Editing an antibody against a Bacillus DUF3139 protein

The starting design is an antibody Fv modelled against a DUF3139 domain-containing protein from the Bacillus cereus group. Its light chain (LC) rests against a target helix, its heavy chain (HC) lies along a strand, and both meet at an acidic loop.

Target sequence: MDRDSWIKGTLITICVMLGSVSCYFIYSKGRSADAAIIESYKQEAKIKENNQVEQYKLVADKLQTQVDKVIIEDIEDYKKVISDKGMYKLTLLYDDTGRLKDIDTIEKIN

Starting design: VH: QVQLVQSGAEVKKPGASVKVSCKASGYTYHSSIMNWVRQAPGQGLEWMGEIIFLSGTTYYDEKFQGRVTMTRDTSISTAYMELSRLRSDDTAVYYCARIWSYKGGLRLYWGQGTTVTVSS VL: DIQMTQSPSFLSASVGDRVTITCRASQSIYIYLAWYQQKPEKAPKRLIYKASTLQSGVPSRFSGSGSGTEFTLTISSLQPEDFATYYCQQLNSNPKTFGQGTKLEIK

A model of the two together, with the target as the first chain:
Amino acid sequence: MDRDSWIKGTLITICVMLGSVSCYFIYSKGRSADAAIIESYKQEAKIKENNQVEQYKLVADKLQTQVDKVIIEDIEDYKKVISDKGMYKLTLLYDDTGRLKDIDTIEKIN
Amino acid sequence: QVQLVQSGAEVKKPGASVKVSCKASGYTYHSSIMNWVRQAPGQGLEWMGEIIFLSGTTYYDEKFQGRVTMTRDTSISTAYMELSRLRSDDTAVYYCARIWSYKGGLRLYWGQGTTVTVSS
Amino acid sequence: DIQMTQSPSFLSASVGDRVTITCRASQSIYIYLAWYQQKPEKAPKRLIYKASTLQSGVPSRFSGSGSGTEFTLTISSLQPEDFATYYCQQLNSNPKTFGQGTKLEIK
Repeated sequence: MDRDSWIKGTLITICVMLGSVSCYFIYSKGRSADAAIIESYKQEAKIKENNQVEQYKLVADKLQTQVDKVIIEDIEDYKKVISDKGMYKLTLLYDDTGRLKDIDTIEKIN
Repeated sequence: QVQLVQSGAEVKKPGASVKVSCKASGYTYHSSIMNWVRQAPGQGLEWMGEIIFLSGTTYYDEKFQGRVTMTRDTSISTAYMELSRLRSDDTAVYYCARIWSYKGGLRLYWGQGTTVTVSS
Repeated sequence: DIQMTQSPSFLSASVGDRVTITCRASQSIYIYLAWYQQKPEKAPKRLIYKASTLQSGVPSRFSGSGSGTEFTLTISSLQPEDFATYYCQQLNSNPKTFGQGTKLEIK
């Protein structure tokens, strides 16, 4: 469970515990404070989603194949690529906003 | 520990070009974004552009487009920034800064700076 | 281009003071903002990135907050070594513009 899900769950729980009038006040204050945080989480989710699509394009281009012929699996320290060109160990380069910038390493697995 | 060592100070005349190097030492494998930032005397920091070390892909600030070229030589872990058609307001300290992704974390290293003086 | 405006441009303070520096972006940069400290004749040092994430090795008296267009750097108890120039930088989109700087001087 990521930190944002924990925060949202905590706020909802507090709301339920406090009753209707007190809950409305806390909810209103929490919504104002949370708006910027929620927008930031949406942006991070969008970046992660874009990275998922982009990693397939980068790998397919590097291997000179098509995106629908590539499967990428997450392992703890690297990604495993399964494709019509073979299997590979993949690591990726990200910038300090978390956006994918390029392939770092791609090595064929024997 | 990674260190970024930049080339030495340069004095240039208006209209000339300068090429500043930035070599990473103590690092045997690459995954980085090299940023170039300059600072005129008594002024603030100015982002010039970036190069992705492995692919060579670049992005330049429009202010420098057409005058700046960023390259790299992966075999010697060195990035280069060349600025052409120099003028007196290009007098500045030029920094490289390397951003490096490592196991979900980021490392940021700066070079020591290269003073470029443009005078007639 | 996203313009970054720091406030104040100049700040005079005493050791032990709580100091706040503000950075405004001309459009939303979400949380993708960094803070730097620079001493004379030295390369900048990054203190904070992603608005509030403290860089490794940076003292805990430094903190950052904000999102969208308004961001703050706070030094909770000013130390003699904190007298320097501070810059914000947006990281959301290229070009990754800096603010004009805030010079923090001893009173």

Numbering is sequential along each chain, with no antibody scheme applied. On the helix, LC Tyr30 and LC Tyr32 lie against target Gln43, while LC Lys50 pairs with target Glu44. On the strand, HC Ile33, Glu50 and Ile52 gather around target Lys101. In the loop, target Asp96 touches HC Leu106 and LC Leu91 and forms a salt bridge with LC Arg46.

All structures and outcomes here come from computation, and none from an experiment. Each candidate is made from, and compared with, the best design so far, called the parent sequence.

Once HC Leu106Asn/Arg107Phe is introduced, the predicted interaction with the target strengthens. In CDR-H3, HC Leu106 only leans on target Asp96, whereas asparagine keeps that contact and adds a hydrogen bond to the backbone of target Asp95. HC position 107 makes no lasting contact either way, and HC Glu50 loses its salt bridge to target Lys101. An amide plausibly suits this polar loop, though the two edits are not tested separately. Both enter the parent sequence.

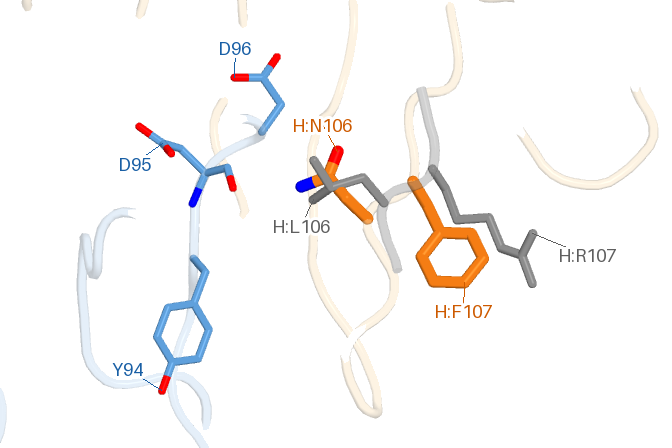
HC Leu106Asn/Arg107Phe near target Tyr94, Asp95 and Asp96, with old side chains in gray, new ones in orange and target residues in blue. The close-ups each come from a single predicted structure, whose polar contacts are dashed; the description keeps to bonds found in a majority of the models.

Put simply, LC Tyr30Asn is predicted to make the binder stick far less tightly. This CDR-L1 tyrosine spreads across target Glu39, Ser40 and Gln43, and with asparagine the binder cannot be reliably placed. The small amide probably cannot cover the helix as the ring does.

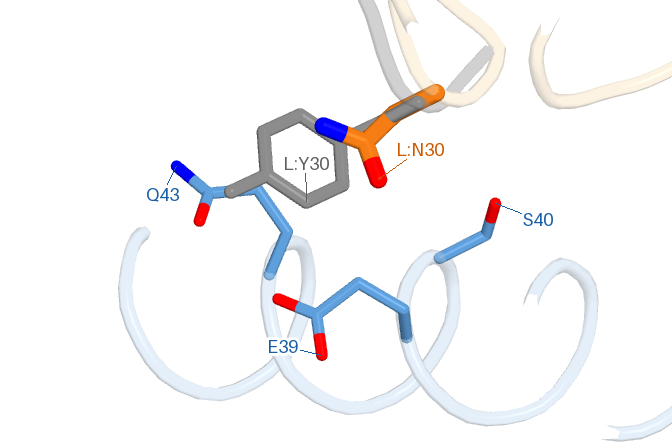
LC Tyr30Asn beside target Glu39, Ser40 and Gln43.

The computed binding outcome for HC Ser101Tyr with LC Ile31Tyr/Tyr32Asn is a large loss against the parent sequence. Beforehand, HC Ser101 hydrogen-bonds to the backbone of target Tyr94, LC Ile31 touches target Glu44, and LC Tyr32 hydrogen-bonds to that same glutamate. The candidate has no dependable pose. Crowding by the new rings or removal of the old one could be responsible.

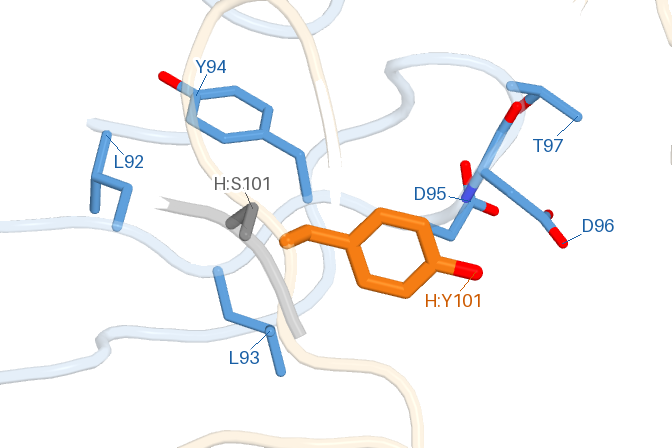
HC Ser101Tyr, laid onto the parent's pose, beside target Leu92 through Thr97.

With HC Leu54Lys in place, the modelled interaction weakens. The CDR-H2 leucine only grazes target Asp102, Ile103 and Asp104. Lysine gains a hydrogen bond to the backbone of target Asp104, but HC Asn106 loses its bond to target Asp95, and HC Ser101 its packing against target Tyr94. The local gain seems to cost some fit in CDR-H3.

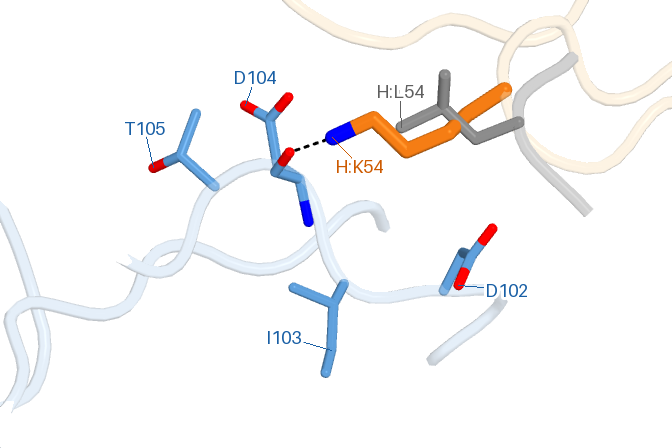
HC Leu54Lys beside target Asp102 through Thr105.

LC Tyr30Leu/Lys50His is expected to loosen the binder's hold greatly. It removes both the ring covering target Glu39, Ser40 and Gln43 and the CDR-L2 lysine paired with target Glu44, and no convincing arrangement emerges. Leucine lacks a flat face and histidine is mostly uncharged, so either edit could hurt.

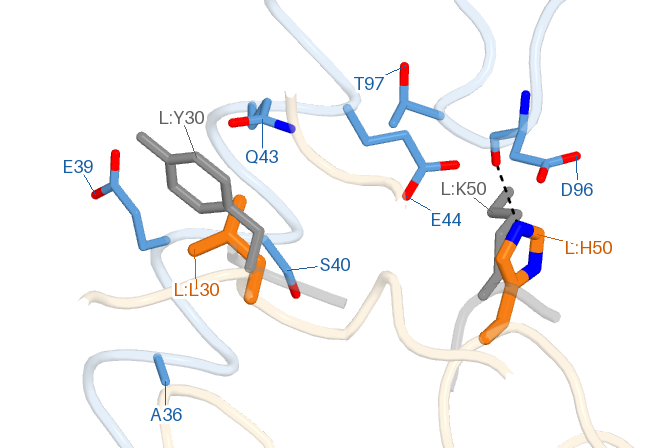
LC Tyr30Leu/Lys50His near target Glu39, Ser40, Gln43, Glu44 and Thr97.

For HC Ser32Tyr/Ser55Tyr/Lys103Phe, the predicted outcome is a large loss. The two serines lightly touch target Leu93 and Asp102, respectively, while HC Lys103 forms a salt bridge with target Asp77. The aromatic replacements add bulk and erase that charge pair, but the candidate's placement is too uncertain to show which matters.

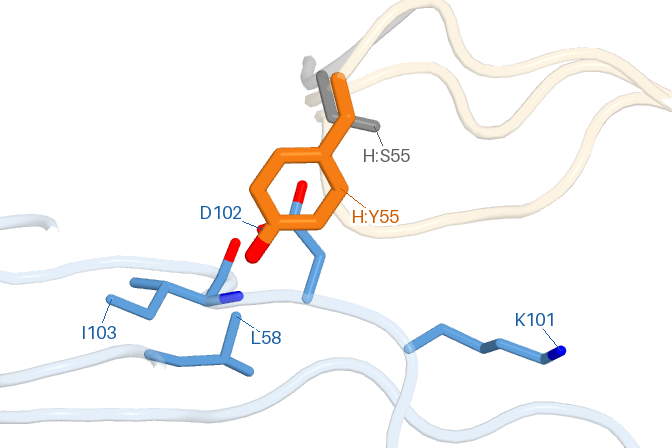
HC Ser55Tyr, laid onto the parent's pose, near target Lys101, Asp102 and Ile103.

Once HC Leu54Asn is introduced, the computed interaction strengthens. Like leucine, asparagine just brushes target Asp102, Ile103 and Asp104, so the contacts do not explain the gain. A short, neutral, polar side chain may suit this acidic edge better than leucine or lysine. The edit joins the parent sequence.

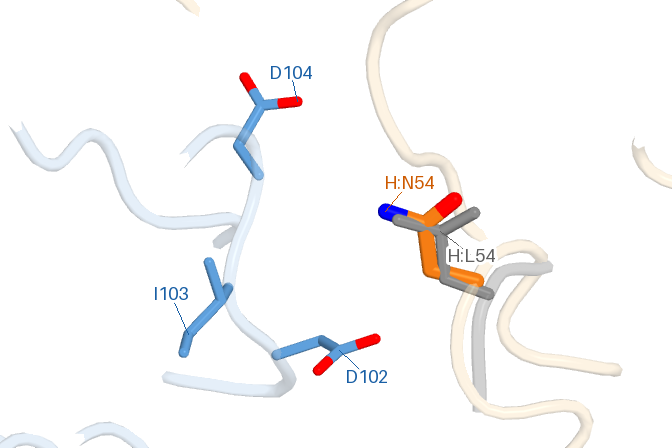
HC Leu54Asn beside target Asp102, Ile103 and Asp104.

Put simply, LC Tyr32Met/Leu91Tyr makes the modelled binder stick much less tightly. LC Tyr32 nestles among target Gln43, Glu44, Ile47 and Thr97, and LC Leu91 in CDR-L3 rests on target Asp96. The edited binder finds no clear position. Methionine cannot replace the hydroxyl's bond to target Glu44, and the new tyrosine may crowd the loop.

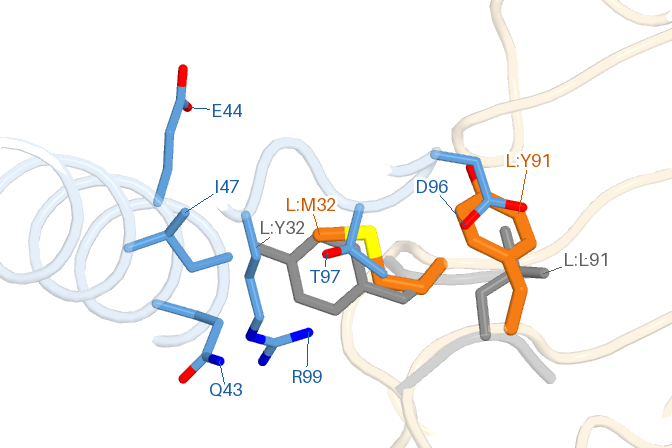
LC Tyr32Met/Leu91Tyr near target Gln43, Glu44, Ile47, Asp96 and Thr97.

Against the parent sequence, HC Met34Val gives a predicted loss in binding. Neither side chain at this CDR-H1 position holds a target contact, yet the bond from HC Asn106 to the backbone of target Asp95 disappears. This position usually faces into the antibody domain, so a shorter, branched residue may shift the loops it supports.

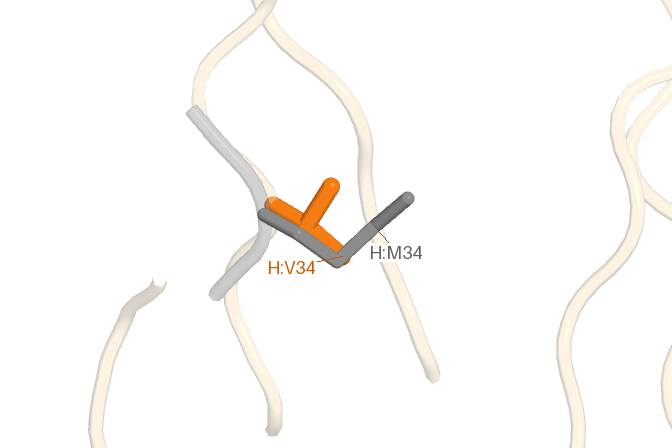
HC Met34Val, with no target residue close enough to draw.

When LC Tyr30Asp/Tyr49Trp is introduced, the predicted interaction weakens sharply. In the parent, LC Tyr30 covers the helix and the framework residue LC Tyr49 skims target Asp96. The candidate gives no trustworthy contacts. Aspartate would put a negative charge near target Glu39, although the larger tryptophan may also contribute.

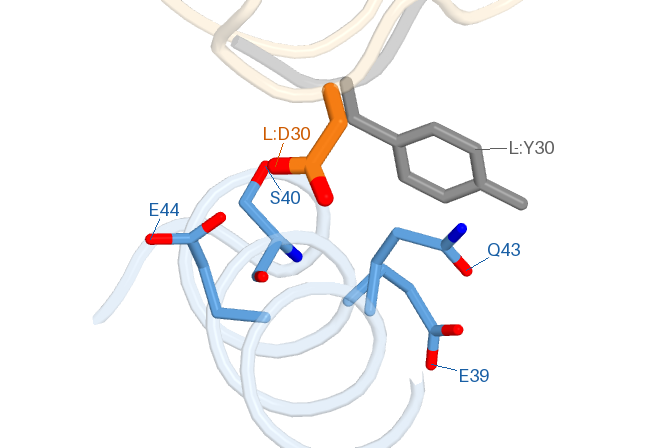
LC Tyr30Asp, laid onto the parent's pose, beside target Glu39, Ser40, Gln43 and Glu44.

HC Glu50Arg is predicted to make the binder hold on far less tightly. By now this CDR-H2 glutamate has only a faint contact with target Lys101, but arginine leaves the pose unresolved. A longer, positive side chain probably repels the lysine or crowds the space beside it.

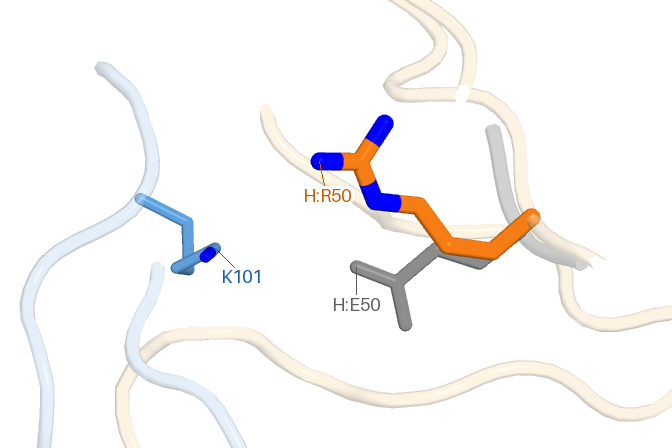
HC Glu50Arg, laid onto the parent's pose, near target Lys101.

The computed binding outcome for HC Ser55Arg with LC Asn92Asp is a wash. HC position 55 trades a backbone hydrogen bond with target Asp102 for packing there and a bond to the backbone of target Lys101. LC position 92 turns its hydrogen bond with target Arg99 into a salt bridge. These may be even trades or opposing effects, and neither edit is kept.

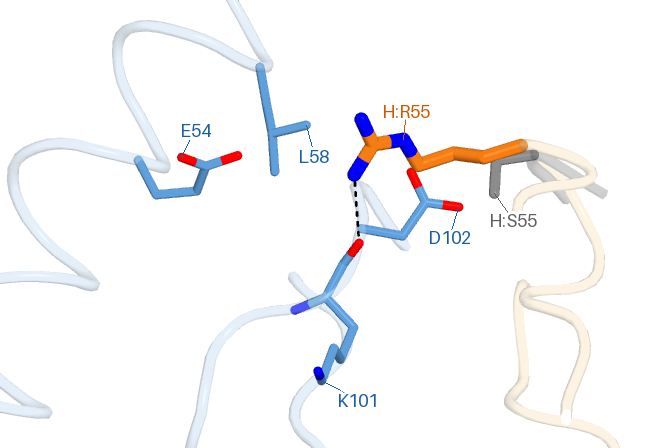
HC Ser55Arg near target Glu54, Leu58, Lys101 and Asp102.

Once HC Trp100Phe is introduced, the modelled interaction persists about as before. Either ring at this CDR-H3 position makes only glancing contact with target Leu93, which suggests that the larger one adds little. HC Ser101 loses its packing against target Tyr94 at no evident cost. The parent sequence stays unchanged.

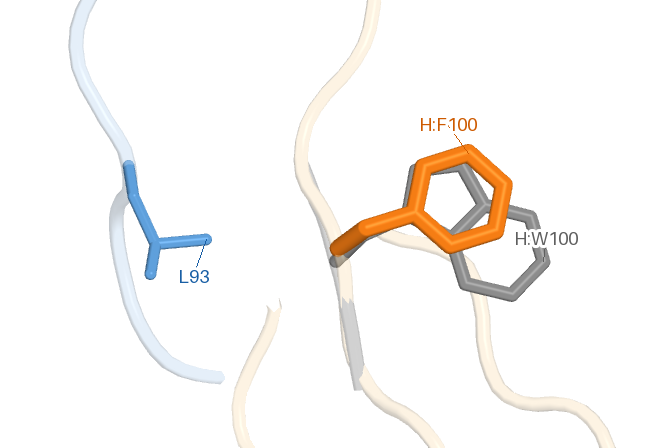
HC Trp100Phe beside target Leu93.

In short, LC Tyr30Arg is expected to make the binder stick much less tightly. Arginine still reaches target Gln43 but gives up target Glu39 and Ser40, and it brings its positive charge close to target Arg99. Nearby, LC Tyr32 loses its hold on target Glu44. Reduced coverage and repulsion seem to outweigh any attraction to the acidic helix.

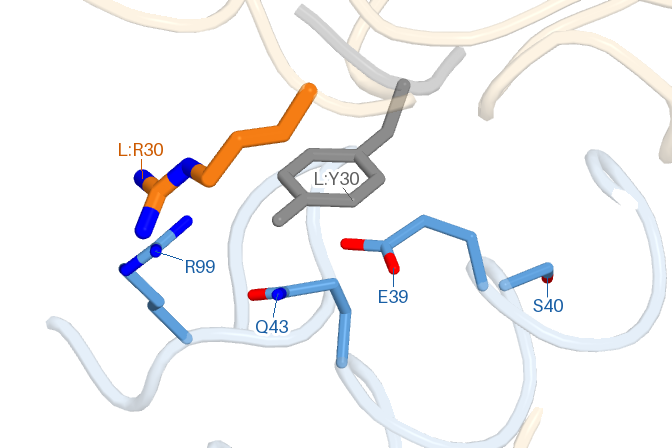
LC Tyr30Arg among target Glu39, Ser40, Gln43 and Arg99.

For HC Ile33Phe with LC Leu91Asn, the predicted result is a loss. Phenylalanine keeps the contacts with target Asp95 and Lys101 and adds target Leu93, while asparagine adds a hydrogen bond to target Asp96. However, LC Tyr32 again loses its packing and hydrogen bond with target Glu44, which may matter more than those additions.

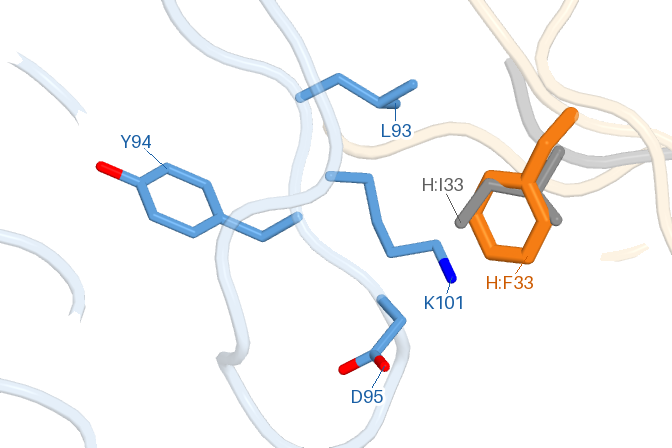
HC Ile33Phe near target Leu93, Tyr94, Asp95 and Lys101.

With LC Tyr32Glu introduced, the computed interaction weakens greatly. The tyrosine donates a hydrogen bond to target Glu44, which a glutamate would be likely to repel. The binder adopts a different pose, with the new side chain against target Ile75 and Tyr78 and paired with target Lys80.

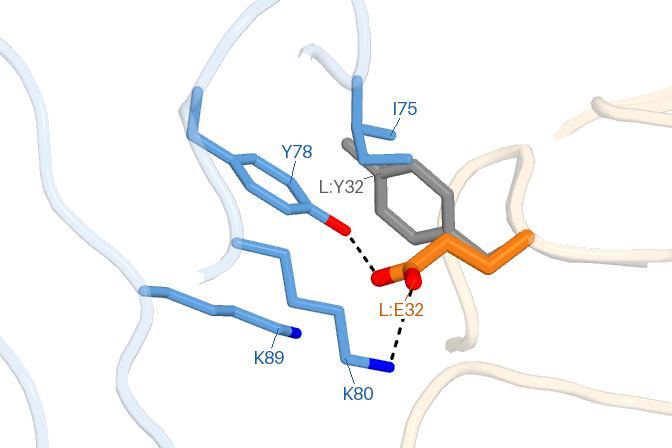
LC Tyr32Glu, with the parent laid onto the candidate's pose, near target Ile75, Tyr78, Lys80 and Lys89.

Put simply, HC Tyr29Arg/Trp100Phe/Phe107Arg is predicted to make the binder stick more tightly. HC Arg29 in CDR-H1 skims target Asp104 and Thr105, where tyrosine skims only the latter, and the other two new residues hold no consistent contact. Packing shifts around them: HC His30, Ile99 and Ser101 settle against target Thr105, Asp96 and Leu93, respectively, while some packing with target Lys101, Tyr94 and Asp77 is lost. Added positive charge may suit this acidic surface, but no single edit can take the credit. All three are kept.

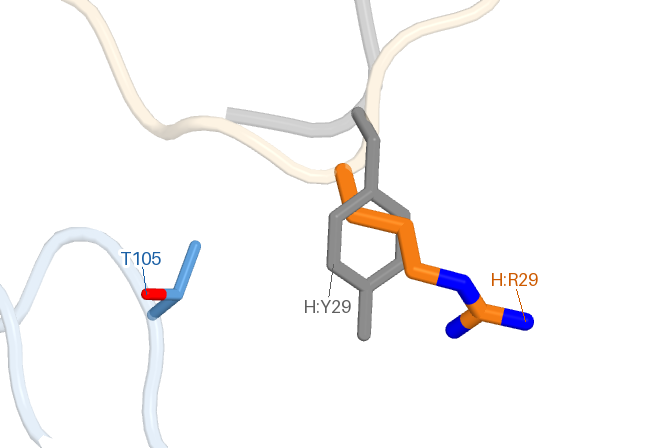
HC Tyr29Arg beside target Thr105.

That candidate is the best of the series, with predicted binding far better than the start. It carries HC Tyr29Arg/Leu54Asn/Trp100Phe/Leu106Asn, with HC position 107 back at arginine and the LC unchanged, and its interface is modelled with confidence.

Final design: VH: QVQLVQSGAEVKKPGASVKVSCKASGYTRHSSIMNWVRQAPGQGLEWMGEIIFNSGTTYYDEKFQGRVTMTRDTSISTAYMELSRLRSDDTAVYYCARIFSYKGGNRLYWGQGTTVTVSS VL: DIQMTQSPSFLSASVGDRVTITCRASQSIYIYLAWYQQKPEKAPKRLIYKASTLQSGVPSRFSGSGSGTEFTLTISSLQPEDFATYYCQQLNSNPKTFGQGTKLEIK

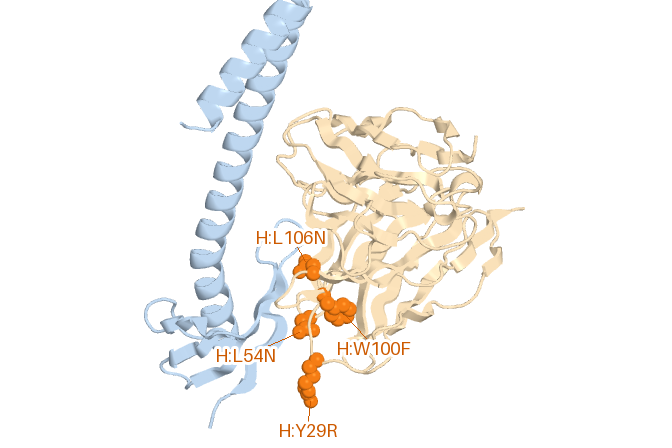
The final complex, with the target in pale blue, the binder in pale orange and side chains that differ from the start as orange spheres.

On the target helix, the predictions favor tyrosines at LC positions 30 and 32, the first covering target Glu39, Ser40 and Gln43, and the second joining LC Lys50 to hold target Glu44. At the acidic loop they favor hydrogen-bonding and positive partners: HC Asn106 bonds to the backbone of target Tyr94 and Asp95 and shares target Asp96 with LC Arg46. HC Lys103 supplies another positive charge for target Asp77. Along the strands, the best model uses HC Ile33 and Ile52 for packing and the polar HC His30, Ser31 and Ser55 for bonds to target Asp102 and Asp104, with a small neutral amide at HC position 54.

The predictions argue against replacing either CDR-L1 tyrosine with a small or charged residue, putting arginine at HC position 50 or lysine at HC position 54, and shortening HC Met34 to valine. They also disfavor new contacts that come at the expense of the hydrogen bonds made by LC Tyr32 or HC Asn106.